The target is a YbaK/aminoacyl-tRNA synthetase-associated domain-containing protein from Bacteroidales.

Target sequence: MKPEIYHTLDKLGIDYTSLEHSPIMTMEEGTMIAQKLNVTPCKNLFLVNKQKEYFLLLLSENKKLSAKSIAKQIDSSHLSFASDEDMKRLLSTTPGAVSILGLIYDNTNKVKLLIDKEIMRTDYIGCHPCENTYSLKLKTKDILDIFLPAIGHADFEEIDAD

Starting minibinder sequence: GLSPEEQAVLDYKQRLERIAELLEKAKKKSGEEREDVYEKIYEIIEILEELYGPEFAPYEKEMEGLKAEYAALDAEDDDKKN

Computed backbone of the complex, before any changes:
């Protein structure tokens, strides 16, 4: 349980819908949860380059954006997936629970947020509170305009997955 | 038959085996063909990073090892461009 995430949302006056479920062990289960919340399914990719710069990418589930294409858009050296140790250290999470909400734990701004432009235009984002057995539905504008600035990550970069 | 959980673990294990196979294929290829294999590996890891289950615990070290091998090979190719 990550009480800091819920406390911050409440303190900022951000409304959310919460759904408790079993661990998401298949992509089909993830899609069913997104349908229950009435949100577009979203991929959460935690990446690192050769200079040990870290990136969190939010991308619609039905889109593909290769590591090479991502690196080109952000002018980065070669990208690979960050280790489970890095997930724990930087975002207080594990595989299956990587989340934009985990940026609250990135106190030294080591993680750069990348958001596909299609996600930015959605009304709602579905994400984990850094636990794979809960899924939250939040207004996209509340995340972009209130949450990210309040936690010091307002400098995110828009990417194009077309 | 298998329970849904048992099937999910089998699928997870099969994807790890596929990554290992693709890593060996990449070593035998060069240029664009090698990059195409890397893209397939990346897509499989992308799927696995979204999933969690306590029954996956026996495979966590294997998954980390495969991710590290992919990153090392991929970085090695990038270094040759310098």
């Amino acid at each position: 349980m990550k009480p800091e995430i819920y406390h911050t949302l409440d303190k900022l006056g951000i409304d959310y819908t919460s759904l408790e479920h079993s661990p998401i062990m298949t992509m089909e289960e993830g899609t069913m949860i997104a349908q229950k919340l009435n949100v577009t399914p979203c991929k959460n990719l935690f990446l690192v380059n050769k200079q040990k710069e870290y990136f969190l990418l939010l991308l619609s589930e039905n889109k593909k954006l290769s590591a090479k294409s991502i690196a080109k858009q952000i002018d980065s050296s070669h990208l690979s997936f960050a280790s489970d140790e890095d997930m724990k250290r930087l975002l207080s999470t594990t595989p299956g629970a990587v989340s934009i909400l985990g940026l609250i734990y990135d106190n030294t701004n080591k993680v750069k947020l990348l958001i596909d432009k299609e996600i930015m235009r959605t009304d709602y984002i579905g994400c984990h509170p850094c636990e794979n057995t809960y899924s939250l539905k939040l207004k996209t504008k509340d995340i972009l305009d209130i949450f990210l600035p309040a936690i010091g990550h307002a400098d995110f970069e828009e990417i194009d997955a077309d | 038959g298998l329970s849904p959980e048992e099937q999910a673990v089998l699928d997870y294990k099969q994807r790890l085996e596929r990554i290992a196979e693709l890593l060996e294929k990449a070593k035998k290829k060069s240029g664009e063909e090698r990059e195409d294999v890397y893209e397939k590996i990346y897509e499989i890891i992308e799927i696995l990073e979204e999933l969690y289950g306590p029954e996956f615990a026996p495979y966590e070290k294997e998954m980390e090892g495969l991710k590290a091998e992919y990153a090392a090979l991929d970085a090695e190719d990038d270094d040759k461009k310098n």

Every structure and binding outcome here is a computed prediction, and nothing has been measured.

Consider Y52G, in a loop of the binder. Does it raise, lower, or preserve binding to the target? It raises predicted binding. The tyrosine rests against target N132 while its backbone hydrogen-bonds to the backbone of target I24. Glycine keeps that bond but gives up N132, and binder P54 loses contact with target P23. Since removing the side chain helps, the loop may need the room or the backbone freedom that glycine provides. This candidate becomes the baseline.

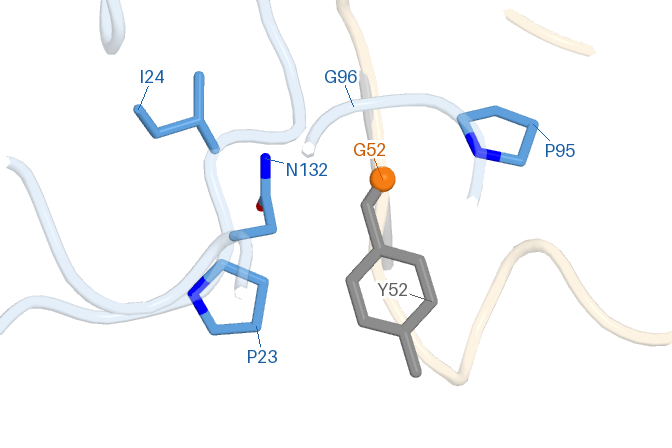
Y52G is shown with the old side chain in gray, the new residue in orange, and target P23, I24, P95, G96 and N132 in blue. The close-ups each come from a single predicted structure, whose polar contacts are dashed; some don't hold up in repeat predictions, and the text doesn't count them.

Does binding survive E64P, in the binder's third helix, intact? No, it is predicted to weaken sharply. The glutamate lies against target S83 and D84 and hydrogen-bonds to the D84 backbone, whereas proline only grazes D84. The salt bridge from binder D79 to target K50 also disappears. Proline lacks the amide hydrogen that a helix relies on, so the damage plausibly extends along the helix. The baseline keeps E64.

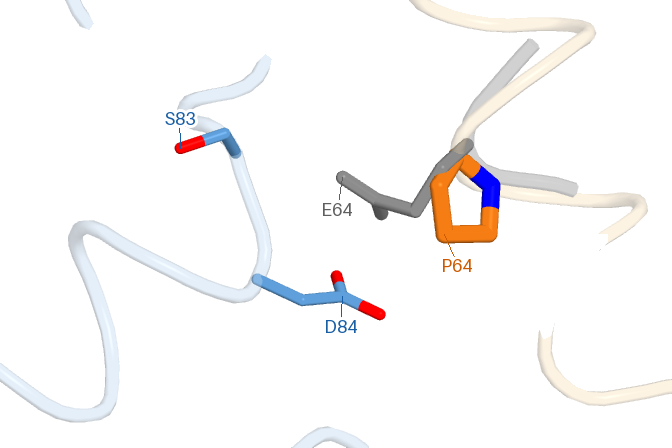
E64P is shown beside target S83 and D84.

What consequence would you predict for target engagement from V9M, in the binder's first helix? Probably no change in modelled engagement. Valine and methionine both make only glancing contact with target M25, so the longer side chain seems to find no extra surface to cover. The replacement is not kept.

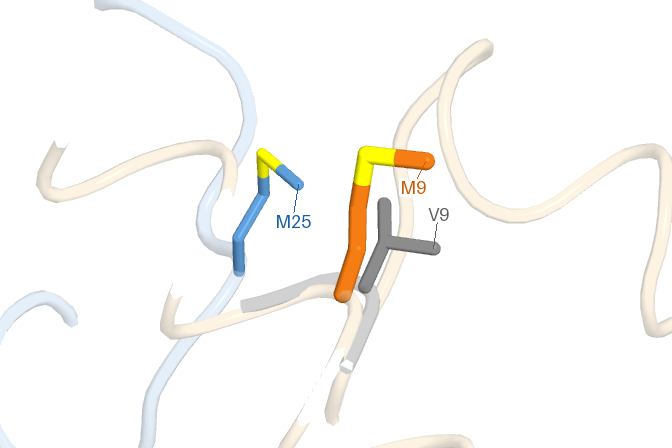
V9M is shown near target M25.

Is the G52E candidate, altered in the binder's loop, going to bind the target worse? Yes, far worse in the prediction. The backbone bond to target I24 remains and the glutamate reaches target N132, but binder L51 loses contact with target M27. As with tyrosine, touching N132 goes with a poorer result, which suggests that a large side chain here costs more than its contacts return. Glycine stays.

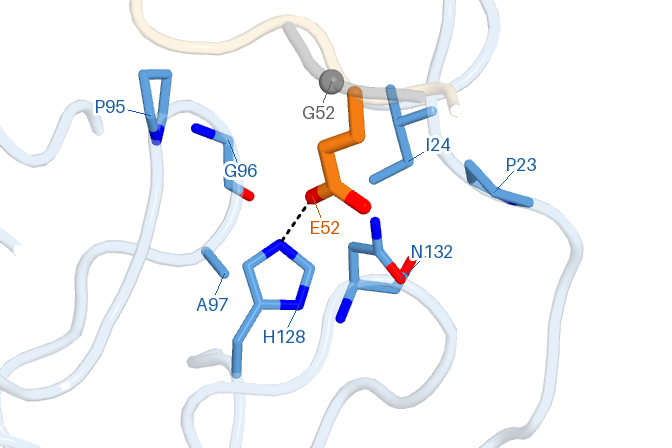
G52E is shown among target residues including I24, P95, G96, H128 and N132.

Consider R34K, in the binder's second helix. Does it raise, lower, or preserve binding? It preserves predicted binding. Neither residue makes lasting contact with the target, and the exchange retains the positive charge, so the interface has little reason to respond. The baseline is unchanged.

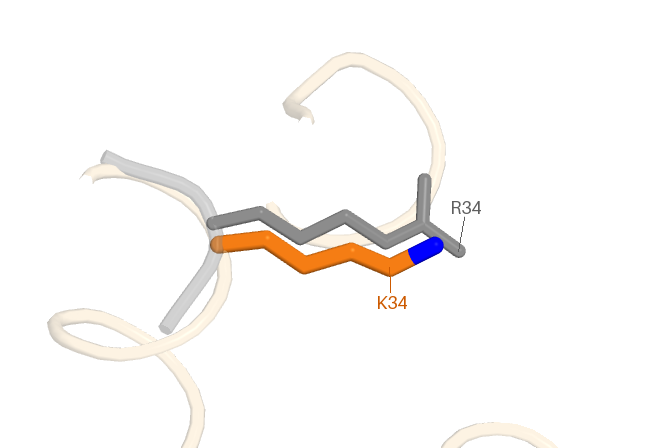
R34K is shown with no target residue close enough to draw.

Does binding survive E49R/E50M, at the end of the binder's second helix, intact? No, computed binding weakens greatly. Arginine turns a like-charge encounter with target D84 into a salt bridge and hydrogen-bonds to the backbone of target A82, while binder K67 loses its own bond to that backbone. Methionine stays against target K43 and adds target M27, but cannot make the glutamate's hydrogen bond to the target N44 backbone. The lost bonds may outweigh the gains, though neither replacement can be blamed alone. The pair is set aside.

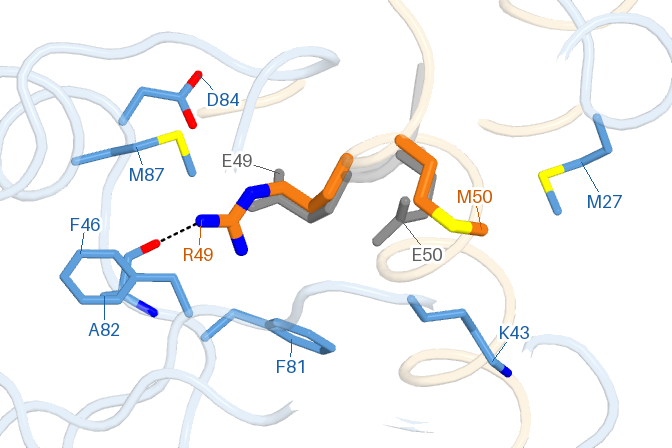
E49R/E50M is shown with target residues including M27, K43, F81, A82 and D84.

What would you predict for target engagement after G52Q in the binder's loop? Probably much weaker engagement, as modelled. Glutamine keeps the backbone bond to target I24, touches target N132, and adds hydrogen bonds to target T94 and the P95 backbone. These extra contacts do not explain a loss. Because neutral glutamine suffers as glutamate does, crowding or loop geometry is a likelier cause than charge alone. The baseline retains G52.

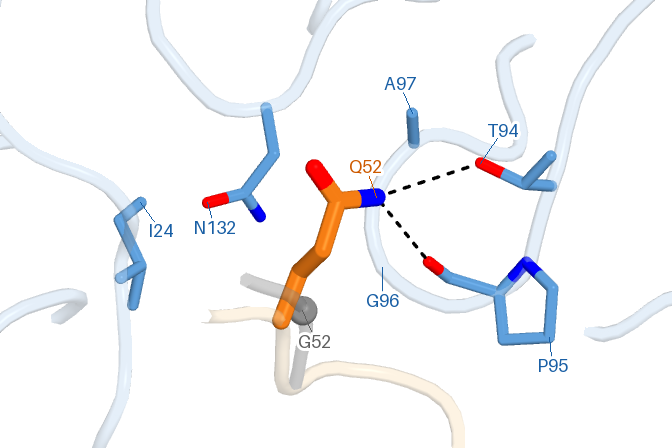
G52Q is shown with target I24, T94, P95, G96, A97 and N132.

Is the Y42F/E46A candidate, altered in the binder's second helix, going to bind worse? No, it is predicted to bind better. Tyrosine touches target A67 and F81, while phenylalanine, lacking the hydroxyl, also settles against target L47, L65 and L79. Alanine gives up the glutamate's salt bridge to target K43, keeps target L45 and gains F81. Nearby, binder E39 now meets target S66 and A67.

This face of the target is largely hydrophobic, so it plausibly prefers side chains with no polar group to strip of water. The credit belongs to the pair, since neither replacement is tried alone, and both enter the baseline.

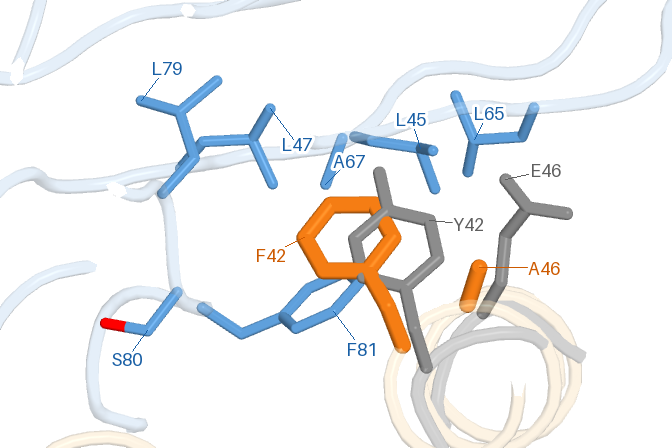
Y42F/E46A is shown against target L45, L47, L65, A67, L79, S80 and F81.

Consider I47F, in the binder's second helix. Does it raise, lower, or preserve binding? It is expected to preserve it. Isoleucine and phenylalanine each lean on target M27, and the larger ring finds no additional partner. Isoleucine apparently supplies enough hydrophobic surface already, and it stays.

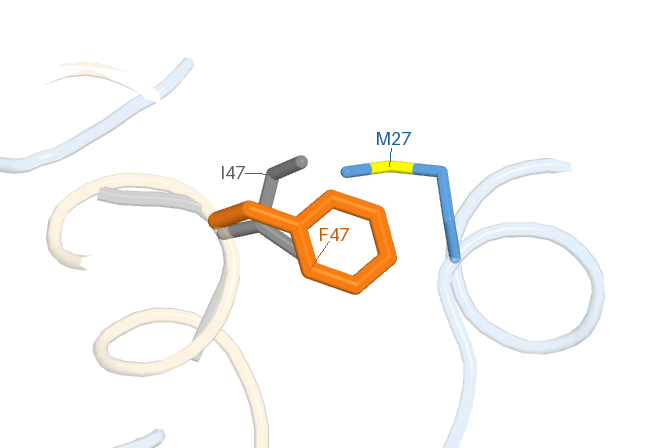
I47F is shown beside target M27.

Does binding survive D74L, in the binder's third helix, intact? Yes, and the prediction improves. Aspartate touches target H78, while leucine spans both H78 and target S80. Elsewhere, binder E35 gains a hydrogen bond to H78 and binder E39 gains one to target S66. Leucine may cover this patch without the cost of burying a charge, and the new bonds may contribute too. L74 is carried into the baseline.

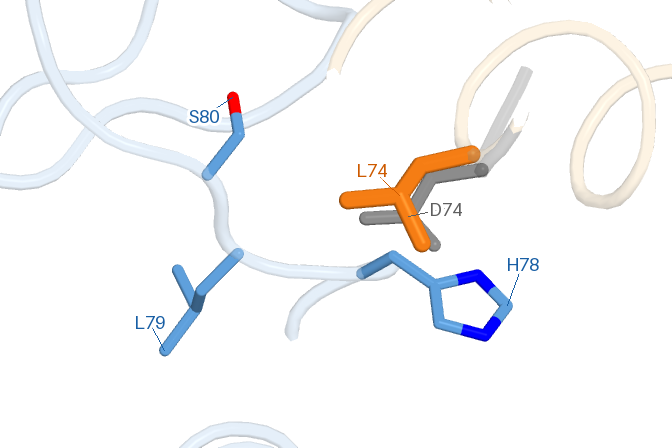
D74L is shown with target H78, L79 and S80.

What would you predict for target engagement when E49R/E50M is made in the second helix of this baseline? Probably no change in computed engagement. Arginine again forms a salt bridge with target D84, here trading contact with target F81 for P95. Methionine lies against target M27, K43 and L45, where glutamate meets only K43.

The milder outcome may reflect the surroundings. In this baseline, binder E50 has no bond to target N44 to lose, and binder K67 is not deprived of its bond to target A82. The pair still offers no gain and is not kept.

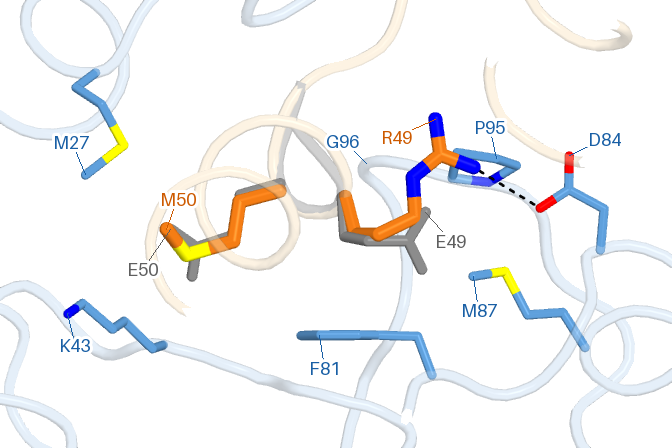
E49R/E50M is shown with target residues including M27, K43, F81, D84 and P95.

Is the Y38F/I45V candidate, altered in the binder's second helix, going to bind worse? No, it is predicted to bind about equally. Either aromatic residue at binder position 38 only brushes target H78, and valine maintains the isoleucine's contact with target F81. Both replacements trim a small group while leaving the partners the same, which may be why little changes. Neither is carried forward.

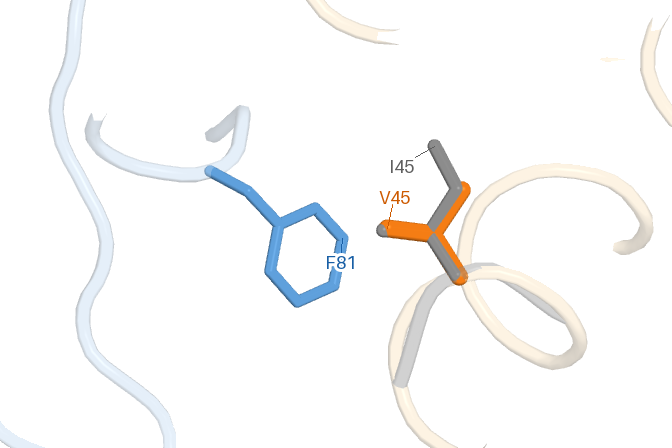
I45V is shown against target F81.

Consider E64Q, in the binder's third helix. Does it raise, lower, or preserve binding? It preserves modelled binding. Glutamine keeps the hydrogen bond to the target D84 backbone and replaces the like-charge encounter with a bond to the D84 side chain, though it no longer touches target S83. The repulsion therefore seems a minor burden. Set beside proline, this suggests that an intact helix or the bond to the backbone matters more than charge. E64 stays.

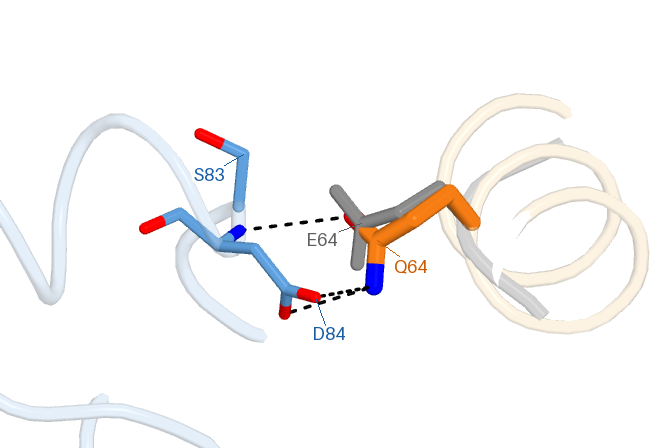
E64Q is shown beside target S83 and D84.

Does binding survive E39Q, in the binder's second helix, intact? Yes, it is predicted to remain intact. Glutamate hydrogen-bonds to target S66 and the backbone of target A67 and K68, while glutamine bonds to the backbone of target L65 and A67. Either polar group appears able to find partners along this stretch. The baseline keeps E39.

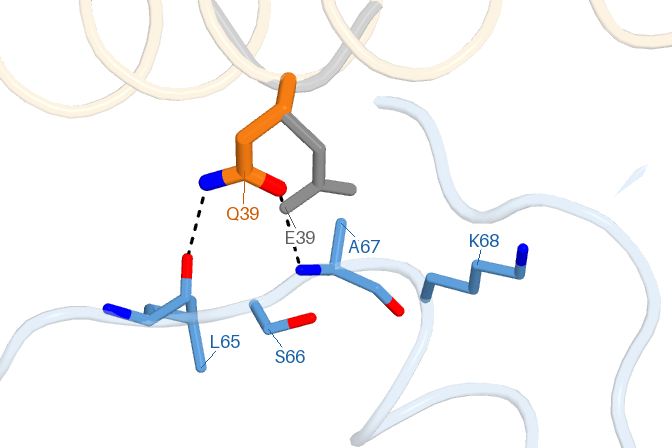
E39Q is shown with target L65, S66, A67 and K68.

What consequence would you predict from I47M, in the binder's second helix? Probably no change in modelled engagement. Methionine rests on target M27, just as isoleucine and phenylalanine do, so this contact seems to accept hydrophobic side chains of quite different shapes. The replacement is not adopted.

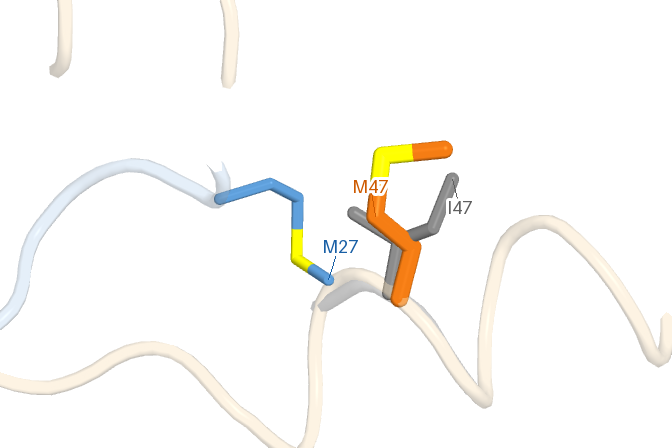
I47M is shown beside target M27.

Is the E35V candidate, altered in the binder's second helix, going to bind worse? No, about equally by prediction. Valine loses the glutamate's hydrogen bond and contact with target H78 and only skims target K68. That bond apparently adds little, perhaps because water can satisfy the same groups, so it is unlikely to be the main benefit of D74L. E35 remains.

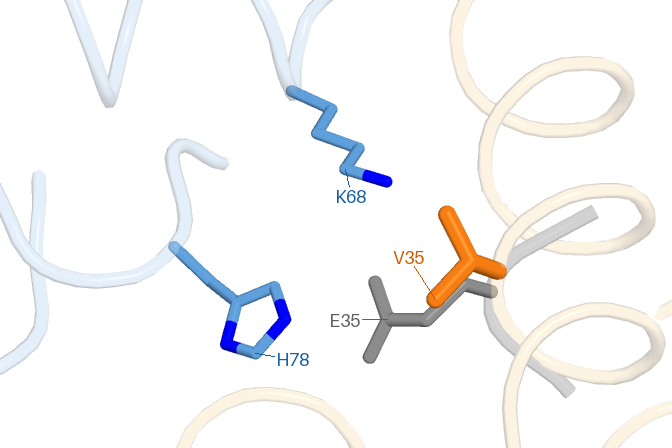
E35V is shown with target K68 and H78.

Consider E55Y, early in the binder's third helix. Does it raise, lower, or preserve binding? It preserves predicted binding. Both side chains lie against target M25, and although binder E5 now touches that methionine too, the extra coverage seems to add little. The baseline stands.

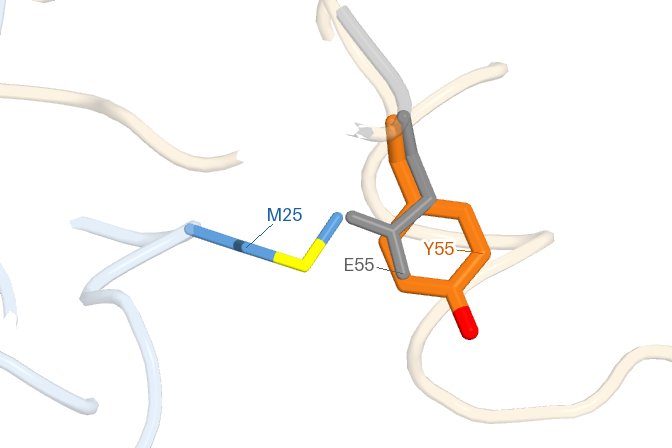
E55Y is shown beside target M25.

The best design overall carries Y42F/E46A/Y52G/D74L. It is predicted to bind far better than the starting design, and its interface is modelled with confidence.

Final sequence: GLSPEEQAVLDYKQRLERIAELLEKAKKKSGEEREDVYEKIFEIIAILEELGGPEFAPYEKEMEGLKAEYAALLAEDDDKKN

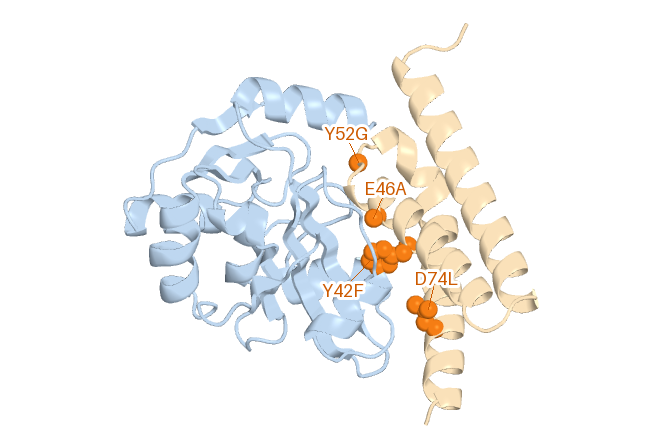
The whole final complex is shown with the target in pale blue, the binder in pale orange, and side chains that differ from the start as orange spheres.

The predictions favor a binder whose second helix presents a nonpolar face to target L45, L47, L65, A67 and F81. Binder F42 and A46 supply it together, supported by an aliphatic side chain at position 45. In the binder's loop they favor glycine at 52, which holds target I24 through the backbone alone, and in the third helix leucine over aspartate at 74, against target H78 and S80.

Polar contacts surround this core. Binder position 39 meets the target backbone near A67, and position 64 meets target D84, with glutamate or glutamine serving at either. Binder K67 and D79 form salt bridges with target D84 and K50, respectively, though neither binder residue is tested by replacement. Position 47 of the binder accepts varied hydrophobic side chains against target M27, and added bulk near target M25 brings no predicted gain.

The predictions argue against large side chains at binder position 52 and proline at 64. They also give no reason to adopt E49R/E50M, which is neutral at best despite its added salt bridge.